Q: The target is an ASCH domain protein from Bacillota, and the binder is a 75-residue minibinder. Every structure and effect discussed here is computed, with effects judged from interface scores; nothing has been measured in an experiment.
Target sequence: MEDLKSWLEQAGEPVEETCFVPGEAPQFPYIVFLDTVERVGGDTKNMAKQHSVAVERYSDGPEDNLQLEALFDKQAIKYTKDRQWLSNEECFLTIYNFEIFEREVL
Starting binder sequence: MPRAARRLLEEAARLARERDAEKLKLIERLPDGVLYIVYLRRDEGRFLFLIRVYQYDPRTGEYQYVPRYPGSIPQ

Modelled complex:
Amino acid sequence: MEDLKSWLEQAGEPVEETCFVPGEAPQFPYIVFLDTVERVGGDTKNMAKQHSVAVERYSDGPEDNLQLEALFDKQAIKYTKDRQWLSNEECFLTIYNFEIFEREVL
Amino acid sequence: MPRAARRLLEEAARLARERDAEKLKLIERLPDGVLYIVYLRRDEGRFLFLIRVYQYDPRTGEYQYVPRYPGSIPQ
């Protein structure tokens, strides 16, 4: 499976998992993602890993990153999309949530 | 950062050290309807973290406003 950070970086904006290192945060817009992994399935023989991914885009304007959304669409990923204004941070937060399943190869 | 969020972060760091974990997520729901989620990830001798804070609105049945506290702490 391709590294999520490298994949999301194809959207052309800075990307980091969880948060950027303090003092190194980029100017808007930027992307932070959260990747929560759990094992799913029956016993240990046919286990799969479910990635619950939240992609958070922070921007000073309301426009979307269409390149980012194209990454999801090209993989036929079903995602939810929500946008909110963060008044304390004076920015838009656009959140995409989706799940990816990873299965061990024989 | 709120005192409760700091306490949850310290607990997450303690557990991550005990388990030698690369990533850890903790959730704490407080009696006043506040939900804290701490995401912690090991990075080059430190932990990077993000704390999300939600306030439940019983009139709508939804959580609202999501202030965040990003940062790092020593491993």
């Amino acid at each position: 499976m391709e590294d999520l950070k490298s994949w999301l970086e194809q959207a052309g904006e800075p990307v980091e998992e969880t948060c950027f290192v303090p003092g190194e945060a980029p100017q808007f817009p930027y992307i932070v993602f959260l990747d929560t992994v759990e094992r799913v399935g029956g016993d240990t023989k046919n286990m799969a890993k479910q990635h619950s991914v939240a992609v958070e885009r922070y921007s000073d304007g309301p426009e979307d990153n269409l390149q980012l959304e194209a990454l999801f669409d090209k993989q036929a990923i079903k995602y939810t999309k929500d946008r909110q204004w963060l008044s304390n941070e004076e920015c838009f937060l656009t959140i995409y949530n989706f799940e990816i399943f990873e299965r061990e190869v024989l | 950062m709120p005192r409760a969020a700091r306490r949850l972060l310290e607990e997450a760091a303690r557990l991550a050290r005990e388990r030698d974990a690369e990533k850890l997520k903790l959730i704490e729901r407080l009696p006043d309807g506040v939900l804290y989620i701490v995401y912690l990830r090991r990075d080059e001798g430190r932990f990077l973290f993000l704390i999300r804070v939600y306030q439940y609105d019983p009139r709508t049945g939804e959580y609202q406003y999501v202030p965040r506290y990003p940062g790092s702490i020593p491993q």
The starting binder is the first parent. On its fourth strand, what does the replacement R68→Q do?

A: It is computed to be neutral, so the parent stays. The parent's R68 forms a salt bridge with the target's E89, and it hydrogen-bonds to and packs against the target's Y58. Q68 keeps only the hydrogen bond to Y58. Glutamine is polar but uncharged, which accounts for the lost salt bridge; the contacts don't explain why losing it costs nothing here.

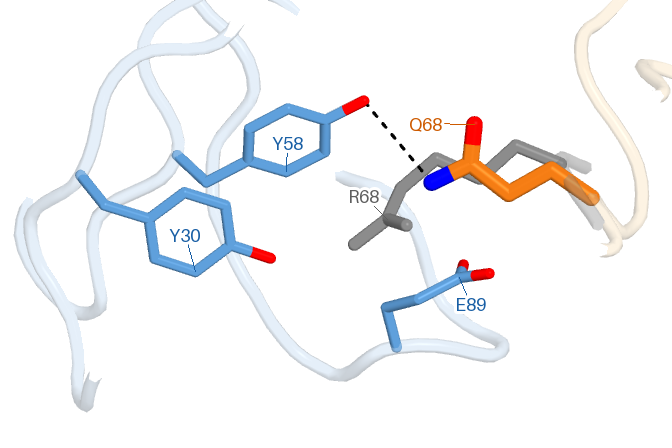
R68→Q with target residues Y30, Y58 and E89; the old side chain is gray, the new one orange and the target's residues blue. Each close-up shows one of several predicted models, with close polar atoms joined by dashes; the text goes by what most predictions agree on, which may be fewer bonds.

Q: Two positions earlier on the same strand, what about V66→I?

A: This design scores level with the parent, which is kept. Neither V66 nor I66 has a lasting contact with the target. The replacement adds a little greasy bulk where the target isn't being touched, which probably explains the flat result.

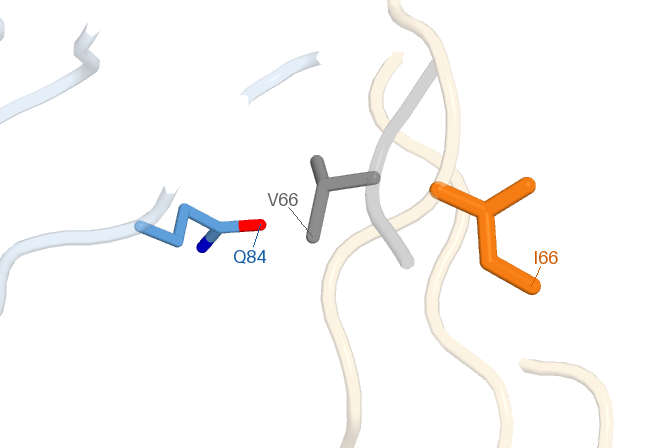
V66→I, with target residue Q84.

Q: Now three replacements at once: R41→L + D43→E on the second strand and Y65→W on the fourth.

A: The design is a much poorer predicted binder, and the parent stays. In the parent, R41 forms salt bridges with the target's E16 and E17, packs against E17, and its side chain hydrogen-bonds to E17's backbone. D43 only grazes the target's V21, and Y65 has no stable contact. With all three changed, the model no longer finds a trustworthy placement. Leucine can't pair with acidic residues, so R41→L is a plausible contributor, but the three effects can't be separated.

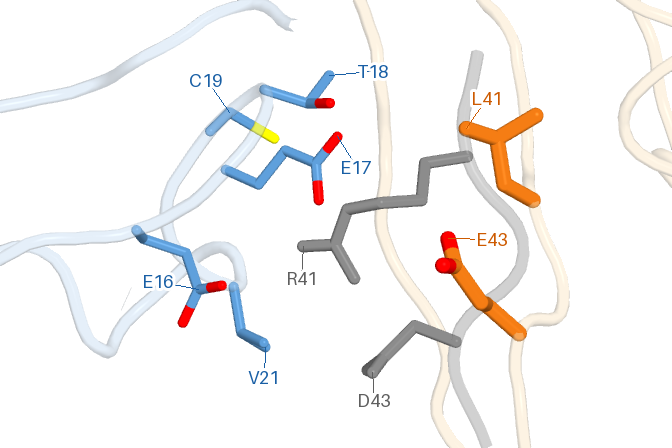
R41→L and D43→E, laid onto the parent's pose, with target residues E16, E17, T18, C19 and V21.

Q: Back on the fourth strand, what does P67→R do to the parent?

A: It is favored by the calculation, and R67 is carried forward in the new parent. P67 has no steady contact with the target, whereas R67 packs against the target's N88. Nearby, the backbones of Y65 and V66 gain hydrogen bonds to the target's Q84 and N88, and Y65 packs on the target's I95. R68 loses its salt bridge with E89. The likely reason for the gain is that a long, polar side chain reaches a polar neighbor that proline doesn't.

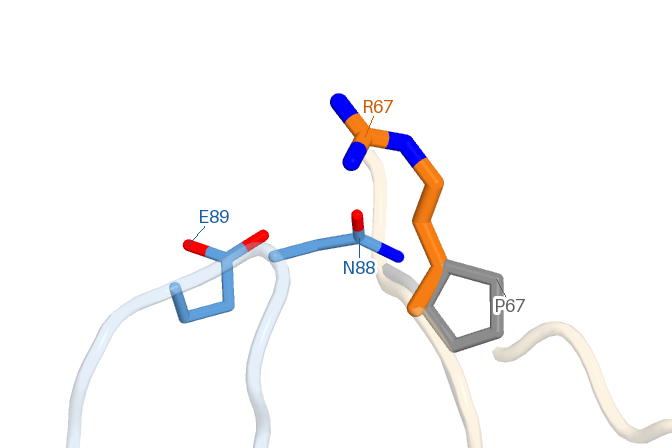
P67→R with target residues N88 and E89.

Q: With R67 in place, consider F49→M + Y65→M + R68→W, on strands three and four.

A: This combination is strongly disfavored by the calculation, so the parent stands. F49 makes only marginal contact with the target's T18 and C19, and M49 little more than grazes C19. Y65 gives up its backbone hydrogen bond to Q84 and its packing on L93 and I95; M65 packs on L86 instead. R68 hydrogen-bonds to the target's Y30 and packs on Y58, while W68 packs on E89. Placing an uncharged aromatic ring against an acidic residue seems a poor exchange for arginine, though no single replacement can be blamed.

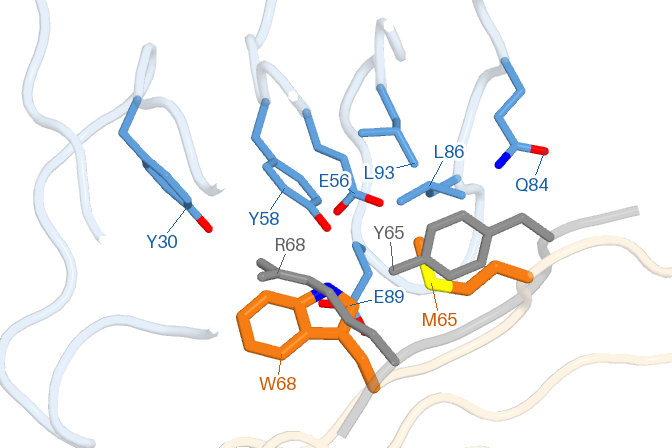
Y65→M and R68→W with target residues Y30, E56, Y58, Q84, L86, E89 and L93.

Q: V66 now has a contact of its own. Does V66→I behave differently in this parent?

A: No, it again makes no real difference, and the parent is unchanged. The contact is a hydrogen bond from the binder's backbone at position 66 to the target's N88, and it is present with either residue. Since the side chain doesn't make that bond, swapping one aliphatic group for another would be expected to matter little.

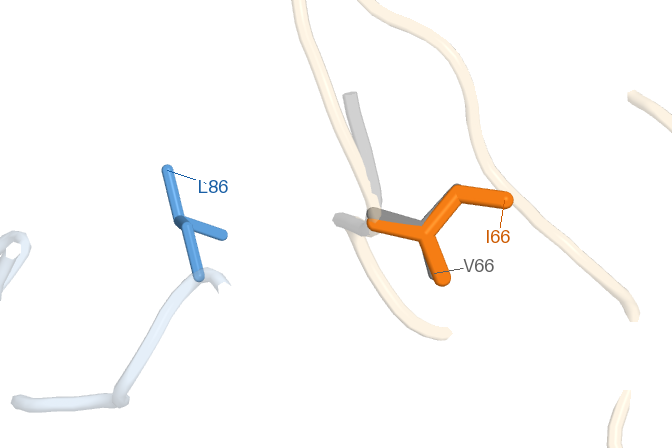
V66→I with target residue L86.

Q: What about K23→L + Y39→D + R46→N, spread over the first three strands?

A: Affinity is expected to fall sharply, and the parent is retained. K23 forms salt bridges with the target's E17 and D35 and hydrogen-bonds to D35's backbone; Y39 packs on L34, and R46 packs on V21. The altered design has no reliably predicted pose. It swaps a positive charge for a greasy group beside acidic residues, and an aromatic ring for a negative charge beside a leucine. Both look like chemical mismatches, but the trio can't show how much each one costs.

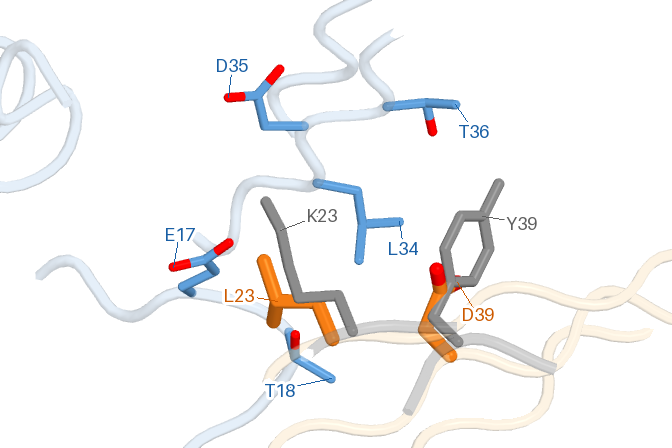
K23→L and Y39→D with target residues E17, T18, L34, D35 and T36.

Q: On the third strand, the parent's R52 forms a salt bridge with the target's E56. What follows from R52→L?

A: The replacement is computed to be favorable, so L52 joins R67 in the parent. L52 itself has no stable contact with the target, and the salt bridge from position 52 is gone. However, R68 now forms one with E56, while Y65 packs on L86 and hydrogen-bonds to E89. Y65 also gives up its backbone bond to Q84 and its packing on L93, and R41 loses a hydrogen bond to T18. A plausible reading is that R68 takes over the pairing with E56, so its charge isn't left unanswered.

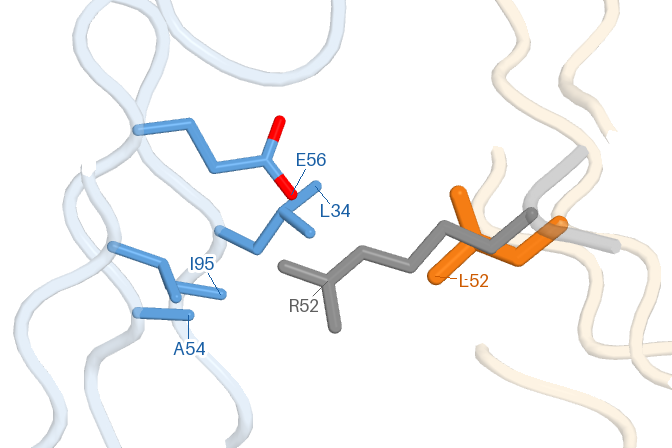
R52→L with target residues L34, A54, E56 and I95.

Q: In this L52 parent, Y65→F removes just a hydroxyl group. What is the effect?

A: The design is far inferior by the score, and Y65 stays. Y65 packs on the target's L86 and hydrogen-bonds to E89; with F65, no dependable pose emerges. Phenylalanine keeps the ring but can't make that side-chain hydrogen bond, which may be the cost in this setting.

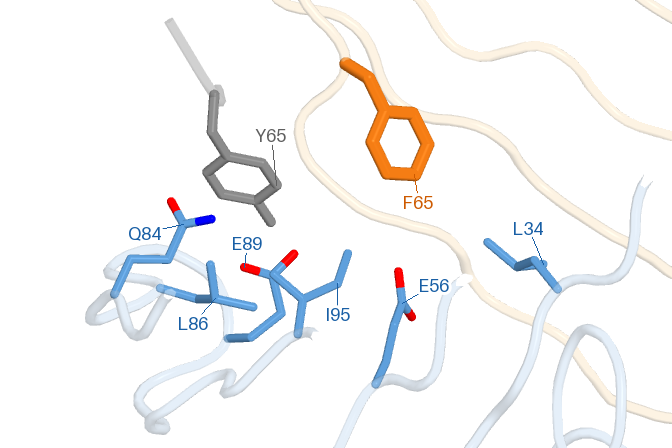
Y65→F, laid onto the parent's pose, with target residues L34, E56, Q84, L86, E89 and I95.

Q: And K23→R + L48→Y + R68→S, on strands one, three and four?

A: This is a far poorer predicted binder than the parent, which is kept. K23 pairs with the target's E17 and D35, and L48 packs on C19 and V21. R68 pairs with E56, hydrogen-bonds to Y58, and packs on both Y58 and E89; its backbone also bonds to E89. With all three replaced, confidence in the pose is lost. K23→R preserves charge, whereas R68→S removes both charge and reach, making it a reasonable suspect but not a proven one.

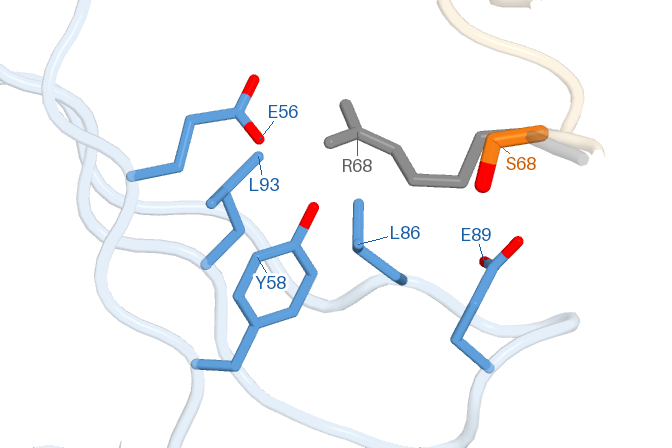
R68→S, laid onto the parent's pose, with target residues E56, Y58, L86, E89 and L93.

Q: Next, R41→Q + L50→V + S72→H, one each on strands two, three and four.

A: The calculation puts this well below the parent, so nothing changes. R41 holds the target's acidic E16 and E17, L50 packs on T18 and L34, and S72 packs on P22. None of these contacts can be relied on in the new design, whose placement is uncertain. Glutamine's lack of charge is a likely handicap beside two glutamates, but the other two replacements may contribute.

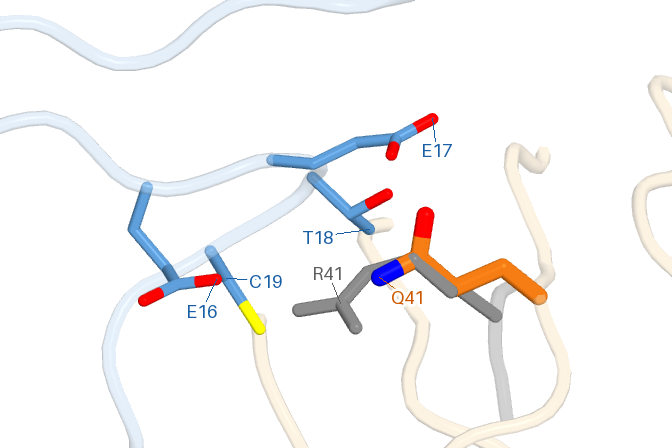
R41→Q with target residues E16, E17, T18 and C19.

Q: What if position 50 alone is altered, with L50→N?

A: On this parent it is strongly unfavorable by computation, and L50 remains. L50 packs on T18 and L34. N50 still packs on T18, and its side chain hydrogen-bonds to T18's backbone, but the packing on L34 is lost. L52 picks up that packing, while K23 loses its bond to D35's backbone and Y65 its bond to E89. One inference is that a polar side chain is a poor substitute for leucine beside L34 in this setting.

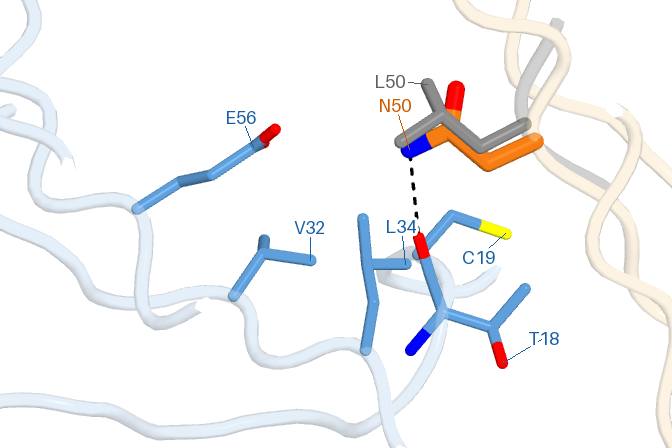
L50→N with target residues T18, C19, V32, L34 and E56.

Q: L24, on the first strand, has no steady contact with the target. Does L24→V matter?

A: It matters a great deal: predicted affinity drops steeply, and the parent keeps L24. The modelled pose becomes unreliable. Target contacts can't explain this, because L24 makes none that last. Valine is smaller, so the binder's own packing may suffer, but that is only a possibility.

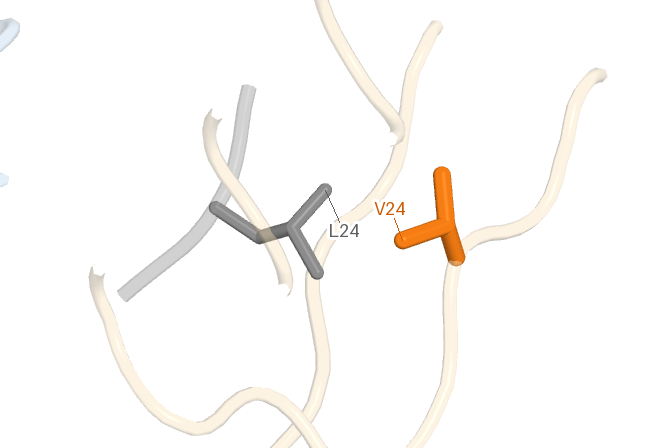
L24→V, laid onto the parent's pose, with no target residue close enough to be drawn.

Q: R68→K keeps the positive charge. Is that enough?

A: Not by the score, which places the design far below the parent; R68 stays. K68 still hydrogen-bonds to and packs on the target's Y58, but it loses the salt bridge with E56, the packing on E89 and the backbone bond to E89. R67 also loses its packing on N88. Arginine's larger, flatter charged group probably serves several neighbors at once better than lysine's amine does.

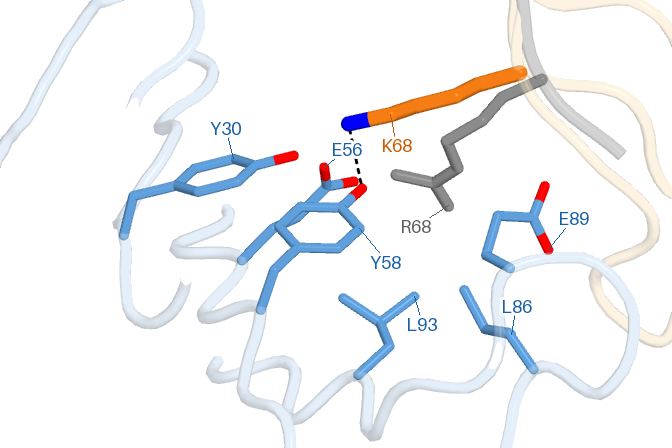
R68→K with target residues Y30, E56, Y58, L86, E89 and L93.

Q: Then R41→H on the second strand, by itself?

A: It is inferior to the parent by a clear margin, though not a drastic one, so R41 is retained. R41 has a salt bridge with E16, packs on E17 and bonds to E17's backbone. H41 keeps the packing on E17 and gains a hydrogen bond to T18, but the salt bridge is gone. Histidine is mostly uncharged at neutral pH, which probably makes it a weaker partner for this acidic pair.

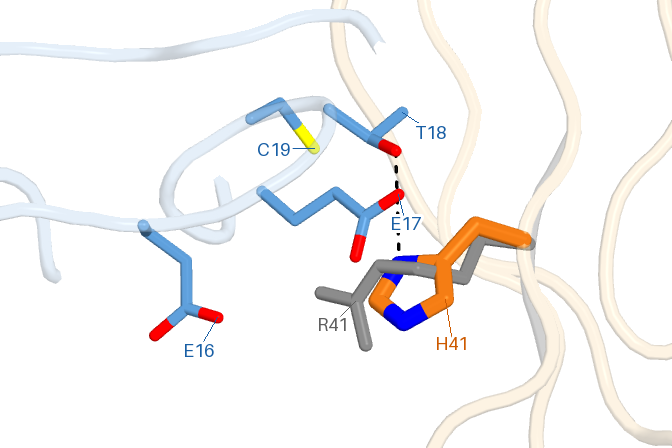
R41→H with target residues E16, E17, T18 and C19.

Q: Now L50→N + L52→R + Y65→F together, on the same parent.

A: The combination is a better predicted binder. N50, R52 and F65 all enter the new parent, alongside R67. N50 packs on T18 and bonds to its backbone. R52 packs on L34 and pairs with E56, where L52 has no stable contact. F65 gives up the bond to E89 but packs on Q84, L86 and L93, and its backbone bonds to Q84. R68 now pairs with E89 instead of E56 and hydrogen-bonds to Y30. L50→N and Y65→F each score far worse alone in the L52 parent, so the gain belongs to the set. Perhaps R52, by pairing with E56, frees R68 for E89.

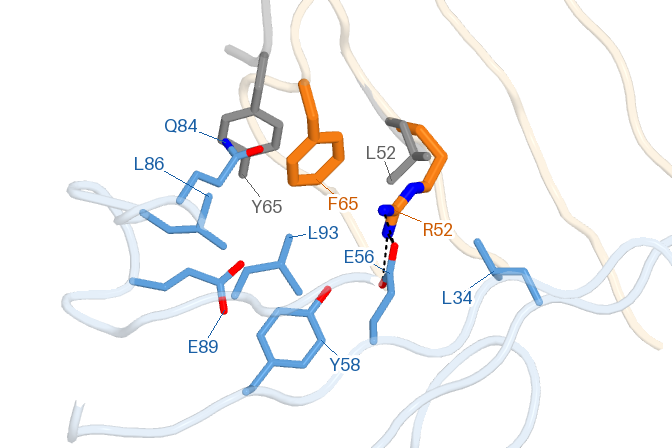
Y65→F and L52→R with target residues L34, E56, Y58, Q84, L86, E89 and L93.

Q: From this parent, what about R41→K + R46→L + F49→L?

A: The score falls far below the parent's, and all three original residues stay. R41 pairs with E16 and E17, R46 packs on V21, and F49 lightly brushes T18 and C19. The altered design yields no convincing pose. R41→K preserves charge, so charge loss there can't be the reason; the contacts don't show which replacement does the damage.

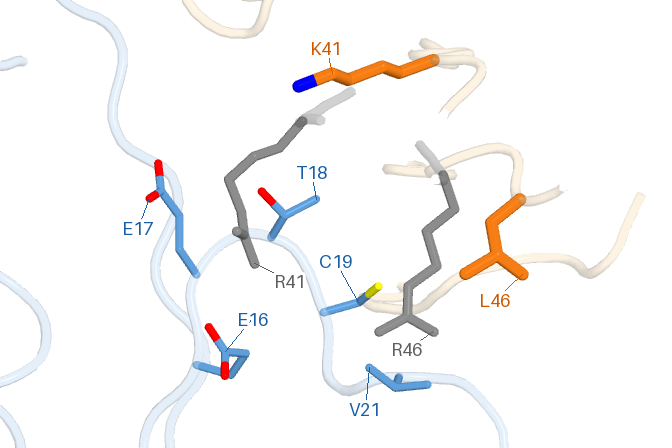
R41→K and R46→L, laid onto the parent's pose, with target residues E16, E17, T18, C19 and V21.

Q: And E28→D + N50→Q + F65→Y, on strands one, three and four?

A: Together they are expected to reduce affinity greatly, so the parent holds. Position 28 has no lasting target contact before or after, and Q50 keeps both of N50's contacts with T18. The visible change is at 65: Y65 bonds to E89 and packs on L86, but loses the packing on Q84 and L93 and the backbone bond to Q84. R67 also leaves N88. The loss of packing around the ring may matter most, though the replacements aren't tested separately.

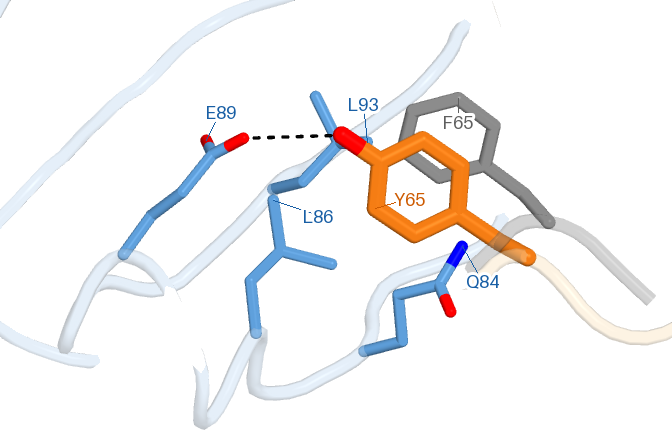
F65→Y with target residues Q84, L86, E89 and L93.

Q: What does R68→S do alone in this parent?

A: It is heavily disfavored, and R68 remains. R68 pairs with E89, hydrogen-bonds to Y30 and Y58, and packs on Y58 and E89. With S68, the predicted placement can't be trusted. Serine is short and uncharged, so it presumably can't replace those contacts.

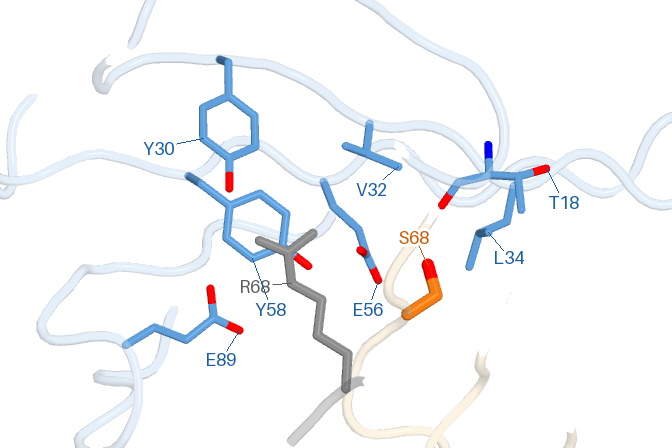
R68→S, laid onto the parent's pose, with target residues T18, Y30, V32, L34, E56, Y58 and E89.

Q: Which design is the best overall?

A: It is the parent carrying L50→N, Y65→F and P67→R relative to the start, with position 52 back to its original arginine. It is a far better predicted binder than the starting design, with a confidently modelled interface.
Best binder sequence: MPRAARRLLEEAARLARERDAEKLKLIERLPDGVLYIVYLRRDEGRFLFNIRVYQYDPRTGEYQFVRRYPGSIPQ

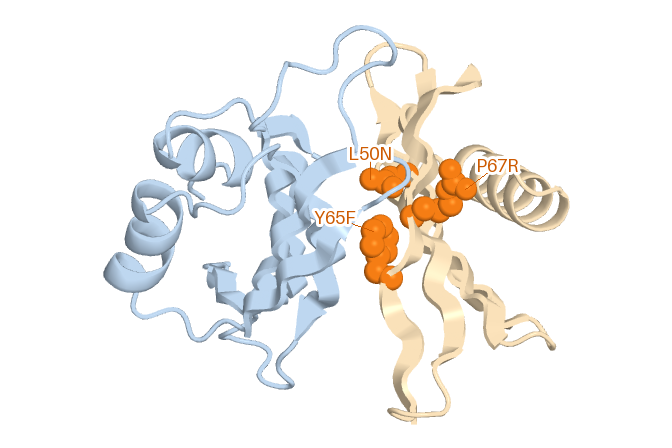
The whole final complex, with the target pale blue, the binder pale orange and the side chains that differ from the start shown as orange spheres.

Q: What, then, does this target want from a binder?

A: The predictions favor positive side chains facing its acidic patches: K23 toward E17 and D35, R41 toward E16 and E17, R52 toward E56, and R68 toward E89 and the tyrosines Y30 and Y58. At 41, histidine alone is poorer, and designs with leucine, glutamine or lysine there also fail, though always alongside other replacements. At 68, lysine and serine each cost heavily in later parents, yet glutamine is neutral in the starting one.

Greasy or aromatic groups suit the target's nonpolar spots: Y39 on L34, L48 on V21, and F65 across L86 and L93. R46 also packs on V21, P70 on C19 and S72 on P22, but these positions are changed only in groups or not at all. A long polar residue at 67 is favored for reaching N88.

Context decides the rest. N50 and F65 are favored only together with R52, and leucine at 52 helps in one parent before arginine returns in a better set. What to avoid is stripping charge from the residues facing the acidic patches, or assuming that a position without target contacts is free to change: V66 tolerates isoleucine, but L24 doesn't tolerate valine.